Residue swaps in a minibinder against an iron-molybdenum cofactor biosynthesis protein

The binder covers a largely nonpolar stretch of strand, along with the neighboring loops and helices, on the dinitrogenase iron-molybdenum cofactor biosynthesis protein from Bacillota. All structures and binding effects described here are computed predictions, not measurements.

Target sequence: MGYKVAVASSDGKVVNTHFGRALNFLIFEINEDGWEFLESRENRPACSYGEHSEGGLLYSAELLADCKIVLASMIGSGAIQVLEQKGIKAFAAAGYIDELLDRLVNPKIKI

Starting minibinder, 85 residues: MKEATLKDAKKLLKLLEKAIKNGTGFKKARKAIKKFFEKYPFFKESFLFSYGYTGYNLEELSEKALRIVIKDAIKYLKFQIKQMQ

This is the structural model for those sequences.
Amino acid sequence: MGYKVAVASSDGKVVNTHFGRALNFLIFEINEDGWEFLESRENRPACSYGEHSEGGLLYSAELLADCKIVLASMIGSGAIQVLEQKGIKAFAAAGYIDELLDRLVNPKIKI
Amino acid sequence: MKEATLKDAKKLLKLLEKAIKNGTGFKKARKAIKKFFEKYPFFKESFLFSYGYTGYNLEELSEKALRIVIKDAIKYLKFQIKQMQ
């Protein structure tokens, strides 16, 4: 049994979208055998035209309440707090989605 | 908070770029990275995840390993500075 990861991405390839501006979230499932894409969830971003509201952040956090992890290119401190209150770990991640998801499947990487 | 974070990120970026360009000053770079991550633990966790350094101790890195981390930190800082502007 796995867990869900939400990703803010406009192209499905890289993490490139600000959490508060995401029009949708791509939902993946992580388990011991790998990862798979589940669905795209439509979001009503609170930050349309670049503005934040607490109500819009709560909407997005509730939309992702079944997820354990959120990946976005940028996440504001207010959004981090709301996500943490729901038990959702956030990362301001850089890179390719598939590589980041692979790291969640096999988390022990050492230099 | 956002403006202070941006200022700190730009300051660290300059220091790390100078260390790589000159091939010296890695002890100072290690300390600067540590201080930045102590001030901004969210960016620490995000960087470690993004570049595959989960569970790594910056104080125990050889100079070779530290040079790799500095190069990755430069990339991450440039990415984040772009996101903040």
């Amino acid at each position: 049994m796995g867990y869900k990861v939400a990703v803010a991405s406009s192209d499905g390839k890289v993490v490139n979208t600000h959490f508060g501006r995401a029009l949708n979230f791509l939902i993946f499932e992580i388990n011991e055998d790998g990862w798979e894409f589940l669905e795209s969830r439509e979001n009503r971003p609170a930050c349309s035209y670049g503005e934040h509201s607490e109500g819009g952040l709560l909407y997005s956090a509730e939309l992702l309440a079944d997820c354990k992890i959120v990946l976005a290119s940028m996440i504001g401190s207010g959004a981090i707090q709301v996500l943490e209150q729901k038990g959702i770990k956030a990362f301001a991640a850089a890179g390719y989605i598939d590589e980041l998801l692979d790291r969640l499947v096999n988390p022990k990487i050492k230099i | 908070m956002k403006e202070a974070t941006l200022k700190d990120a730009k300051k660290l970026l300059k220091l790390l770029e100078k260390a790589i360009k000159n091939g010296t000053g890695f002890k100072k770079a290690r300390k600067a990275i540590k201080k930045f991550f102590e001030k901004y633990p969210f960016f620490k966790e995000s960087f470690l995840f993004s570049y595959g350094y989960t569970g790594y101790n910056l104080e125990e890195l050889s100079e070779k390993a530290l040079r790799i981390v500095i190069k990755d930190a430069i990339k991450y800082l440039k990415f984040q500075i772009k996101q903040m502007q």

Initially, the binder's third helix lays F42 and F49 against nonpolar patches, while its S46 and S50 hydrogen-bond to the target's backbone. The fourth helix contributes Y76, F79, Q80 and Q83. Every swap is made in the binder, and each variant is built from, and compared with, the best design so far.

1. Q: Is Y76→L likely to strengthen binding? A: No, it is predicted to weaken it greatly. Y76, in the fourth helix, hydrogen-bonds to the backbone of target A92 and rests against target A94. Leucine lacks both the hydroxyl and the reach, which may explain why no reliable bound arrangement emerges.

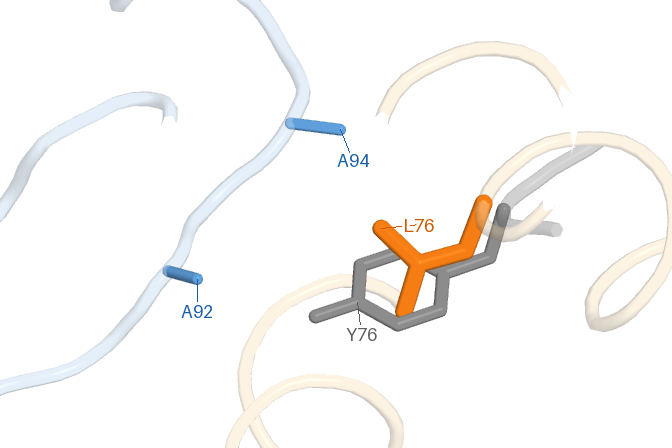
Y76→L beside target A92 and A94, with the old side chain gray, the new one orange and target residues blue. Throughout, dashed lines are the polar contacts of just the one model drawn; the text goes by what most predictions agree on, which may be fewer bonds.

2. Q: Does the K34→L variant hold on to the target more tightly? A: Seemingly yes, in the model. Neither residue at this second-helix position keeps contact with the target. Binder E3 gains a hydrogen bond to target S77, so the benefit may be indirect. The swap is kept.

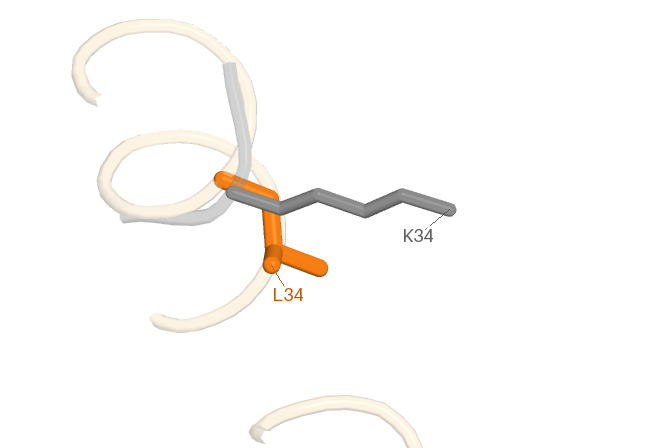
K34→L, with no target residue near enough to draw.

3. Q: Which direction does the predicted affinity move with E45→D? A: Downward. In the best design so far, third-helix E45 only grazes target F91. The shorter aspartate forms a salt bridge with target K89, but binder E3 loses its contacts with target G76 and S77, a loss that may outweigh the bridge.

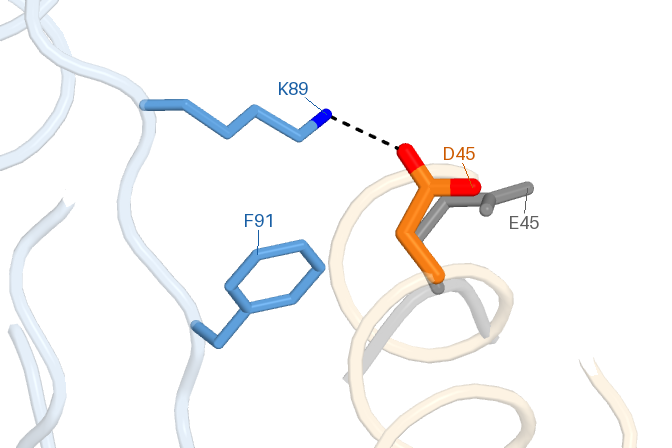
E45→D with target K89 and F91.

4. Q: Is binding impaired by F42→H together with S50→A? A: Yes, severely, according to the prediction. F42 lies against target I75, I80, A90, F91 and A92, whereas the more polar histidine retains only the I80 packing and hydrogen-bonds to the A90 backbone. Alanine touches target A93 but gives up serine's hydrogen bond to target A94, and binder Y76 also slips off A94. Either swap could be responsible.

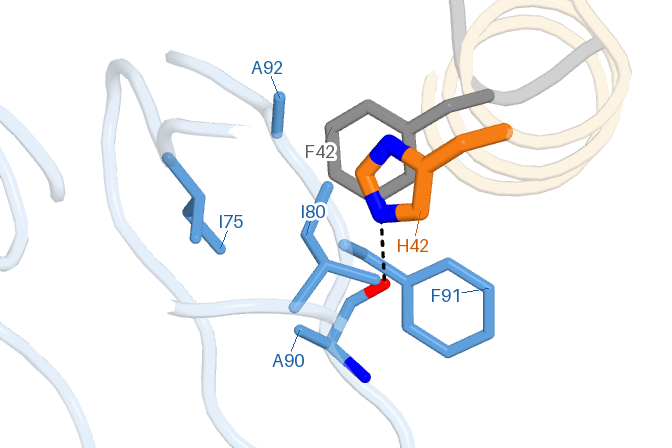
F42→H with target I75, I80, A90, F91 and A92.

5. Q: Can F42→E be regarded as beneficial for engaging the target? A: No, it is computed to be highly detrimental, and the binder cannot be placed with confidence. Glutamate offers a charge to the greasy patch that the phenyl ring covers, and burying that charge is probably costly.

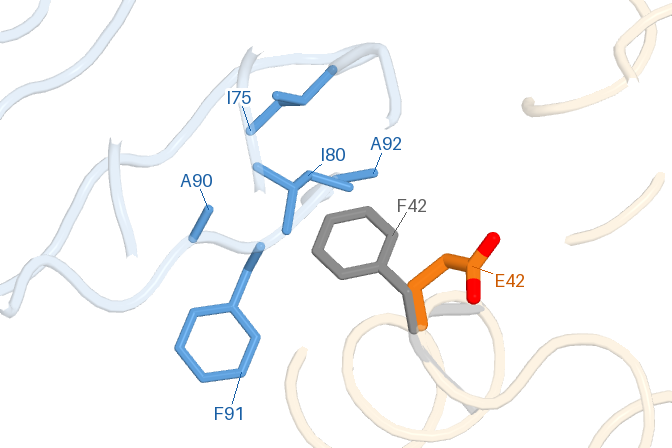
F42→E laid onto the earlier pose, with target I75, I80, A90, F91 and A92.

6. Q: Is S50→I likely to improve binding? A: No, much weaker binding is expected, with no dependable model of the complex. Serine sits close against target A94 and hydrogen-bonds to its backbone. Isoleucine's branched side chain cannot make that bond and may be too bulky to fit.

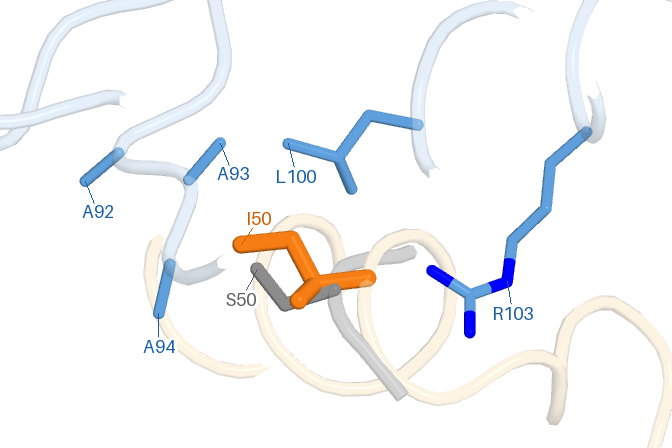
S50→I laid onto the earlier pose, with target A92, A93, A94, L100 and R103.

7. Q: Does the variant with Y51→H and F79→L hold on more tightly? A: Seemingly not; its modelled grip loosens. Third-helix position 51 merely brushes target R103 with either residue. F79 lies against target S73 and A94, while leucine scarcely reaches A94. Lost ring packing is a plausible cause, though the pair's effects cannot be separated.

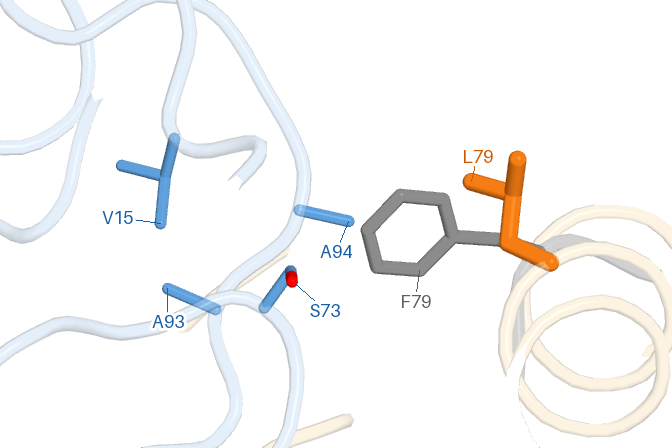
F79→L with target V15, S73, A93 and A94.

8. Q: Which way does the computed affinity move with Q83→Y? A: Nowhere much; it stays put. Glutamine hydrogen-bonds to target H18 and S73 and touches M74. With tyrosine the binder shifts, setting the ring against target V14, N16 and A94. Binder F43 and S46 gain packing while binder E3 loses its contacts, so gains and losses may cancel. Q83 stays.

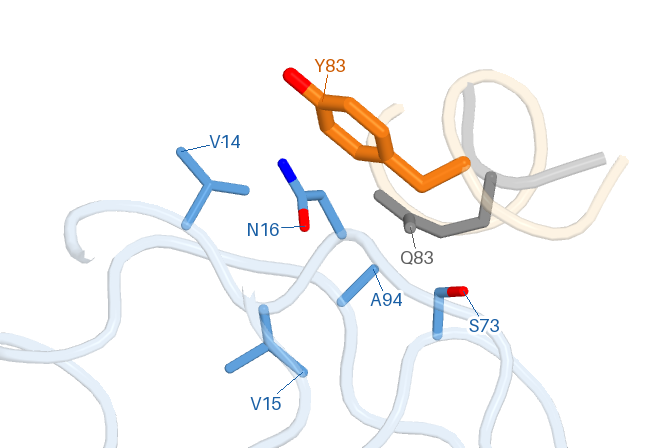
Q83→Y with target V14, V15, N16, S73 and A94, the old binder laid onto the new pose.

9. Q: Is binding impaired by T54→E? A: Not at all; it is predicted to be enhanced. This loop threonine skims target K108 and I109, and glutamate only skims target F91. A negative charge might suit the target's lysine-bearing tail, but no salt bridge appears and the contacts do not explain the gain. E54 joins L34 in the best design so far.

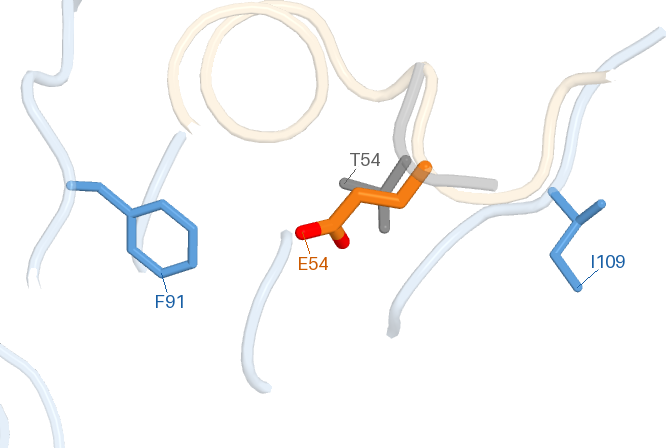
T54→E with target F91 and I109.

10. Q: Can A4→V with L48→D be regarded as beneficial? A: Yes, the pair improves modelled binding. Neither position 4, in the opening loop, nor 48, in the third helix, steadily touches the target before or after. Elsewhere, binder G52 gains a backbone hydrogen bond with target K110 as binder Y56 loses its bond there, and binder L61 meets target I111. The target's tail may be better seated, though neither swap can be credited alone. Both are kept.

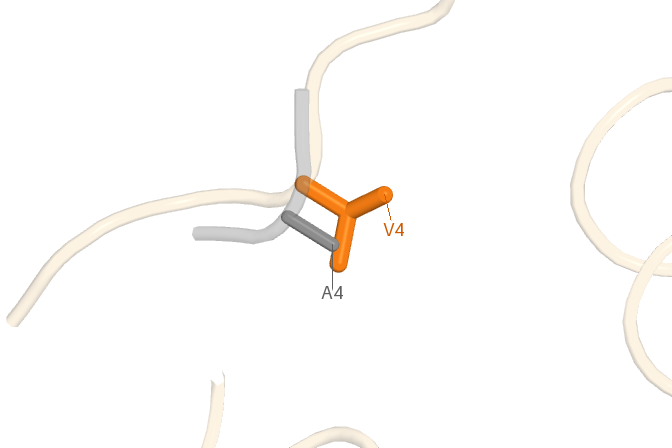
A4→V, with no target residue close enough to show.

11. Q: Is I68→E likely to strengthen binding? A: No, the prediction is about neutral. Fourth-helix I68 leans on target I111. Glutamate loses that contact, and the salt bridge from binder D72 to target K110 also goes. Both contacts appear dispensable, but with no gain, I68 stays.

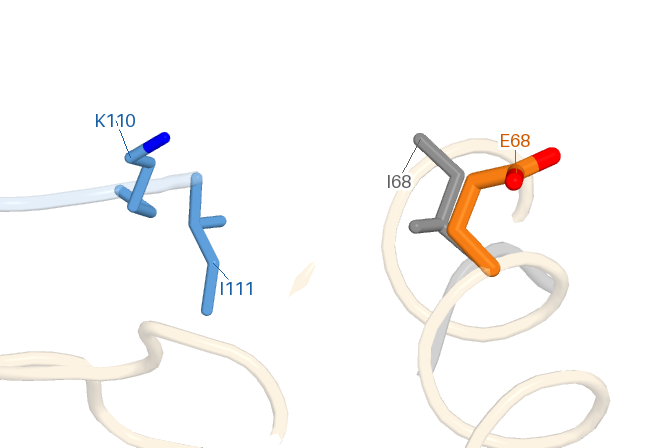
I68→E with target K110 and I111.

12. Q: Does the variant with E54→H and L61→M grip more tightly? A: Seemingly not; its predicted grip stays similar. Histidine settles against target I109, which glutamate only brushes, while methionine loosens leucine's contact with target I111. These loop changes may offset each other or simply matter little. Neither is kept.

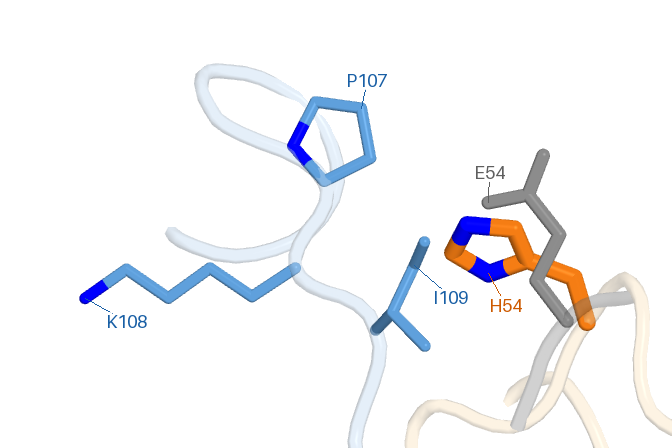
E54→H with target P107, K108 and I109.

13. Q: Where does the expected affinity go with G52→Y? A: Sharply downward, and no trustworthy bound arrangement is found. G52, just past the third helix, makes a backbone-to-backbone hydrogen bond with target K110. Glycine permits tight turns and close approaches, and tyrosine may obstruct either.

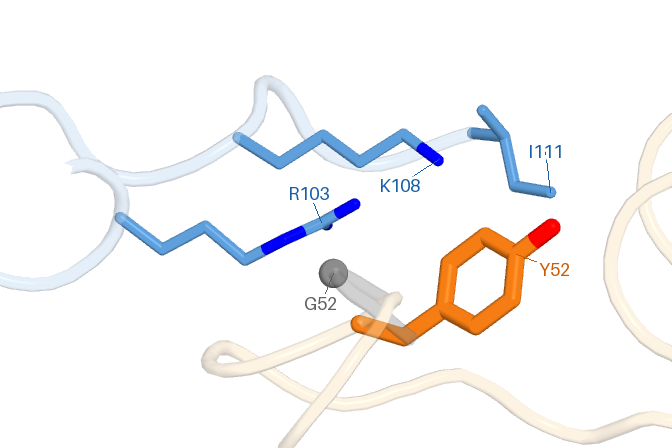
G52→Y with target R103, K108 and I111.

14. Q: Is binding impaired by F42→L? A: Yes, heavily, in the model. Of the target patch under the phenyl ring, leucine reaches only I80. Being nonpolar is evidently not enough here, and the ring's size and flat shape probably matter too.

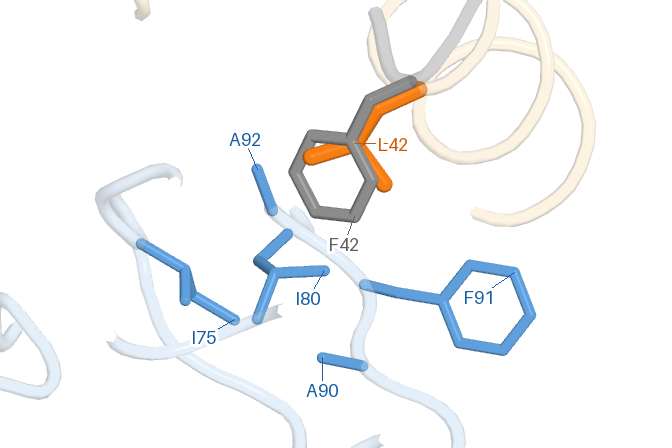
F42→L with target I75, I80, A90, F91 and A92.

15. Q: Can F42→M be considered beneficial for engagement? A: No, it is predicted to be detrimental, though less so than leucine. Methionine reaches target I80, A90 and F91 but misses I75 and A92. Its long, flexible chain seems to replace part of the ring's coverage.

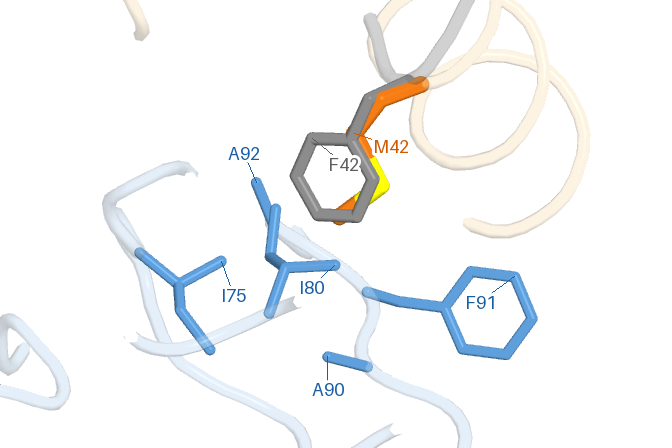
F42→M with target I75, I80, A90, F91 and A92.

16. Q: Are E3→D and I68→A together likely to strengthen binding? A: No, they are computed to be roughly neutral. In the opening loop, aspartate keeps both hydrogen bonds to target S77 but loses glutamate's packing there. Alanine gives up target I111, again suggesting that this contact matters little. Neither swap is kept.

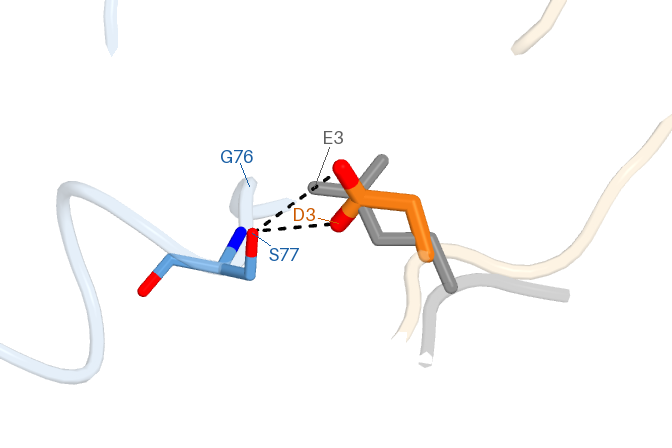
E3→D with target G76 and S77.

17. Q: Does the variant with Y51→R and L61→M hold the target more firmly? A: Seemingly not; its computed grip loosens. Tyrosine lightly touches target A94, R103 and K110, arginine grazes only R103, and methionine loses target I111. Binder G52 and D72 both let go of target K110. Charge repulsion could contribute, especially as L61→M also appears in a neutral pair, but neither swap is tested alone.

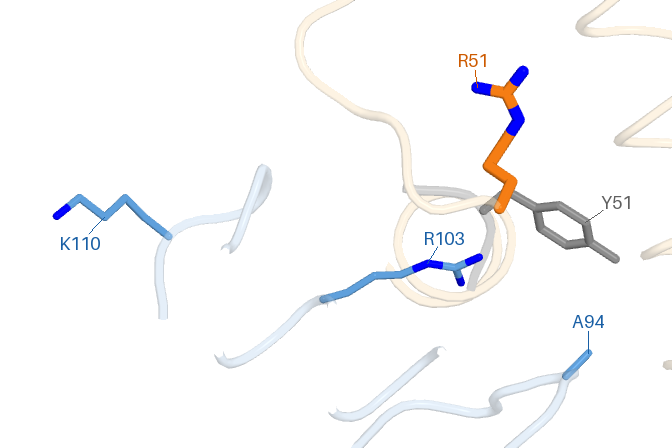
Y51→R with target A94, R103 and K110.

18. Q: Which direction does the predicted affinity take with S46→T? A: Steeply downward. Threonine preserves serine's packing and backbone hydrogen bond at target A92 and adds contact with target F91, so the contacts do not explain the drop. The extra methyl may crowd the interface or strain the third helix.

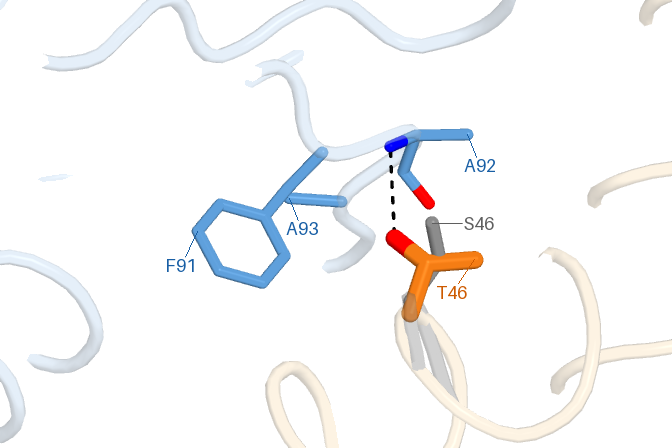
S46→T with target F91, A92 and A93.

19. Q: Is binding impaired by Q83→V? A: No, it is predicted to be preserved. Valine still touches target M74 but loses glutamine's hydrogen bond and packing with target S73. As with tyrosine, this end of the fourth helix seems tolerant. Q83 stays.

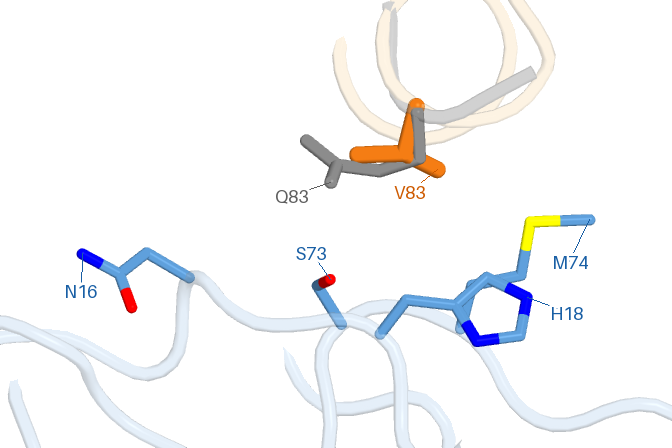
Q83→V with target N16, H18, S73 and M74.

The best design overall is variant 10, which carries A4→V, K34→L, L48→D and T54→E and is predicted to bind far better than the starting design.

Final sequence: MKEVTLKDAKKLLKLLEKAIKNGTGFKKARKAILKFFEKYPFFKESFDFSYGYEGYNLEELSEKALRIVIKDAIKYLKFQIKQMQ

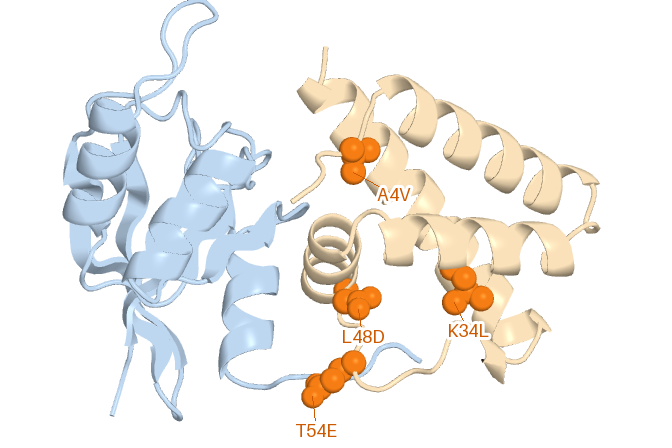
The final complex, with the target pale blue, the binder pale orange and side chains that differ from the start as orange spheres.

The predictions favor a binder that combines aromatic packing with hydrogen bonds to the target's backbone at A92 and A94. On the binder, that means phenylalanine at 42 to span the nonpolar patch, small serines at 46 and 50, tyrosine at 76, and glycine at 52 beside the target's tail. Binder Y51 and F79 seem worth keeping, although the evidence comes from paired swaps. Binder F49 packs broadly against target L71, F91, A93, L100 and L104, but is untested.

Binder positions 68 and 83 accept varied side chains, and the predicted gains come from positions with little or no direct target contact. The predictions therefore favor exploring around the central contacts while avoiding polar or nonaromatic replacements at binder position 42, branched side chains at 46 and 50, bulk at 52, and loss of the tyrosine at 76.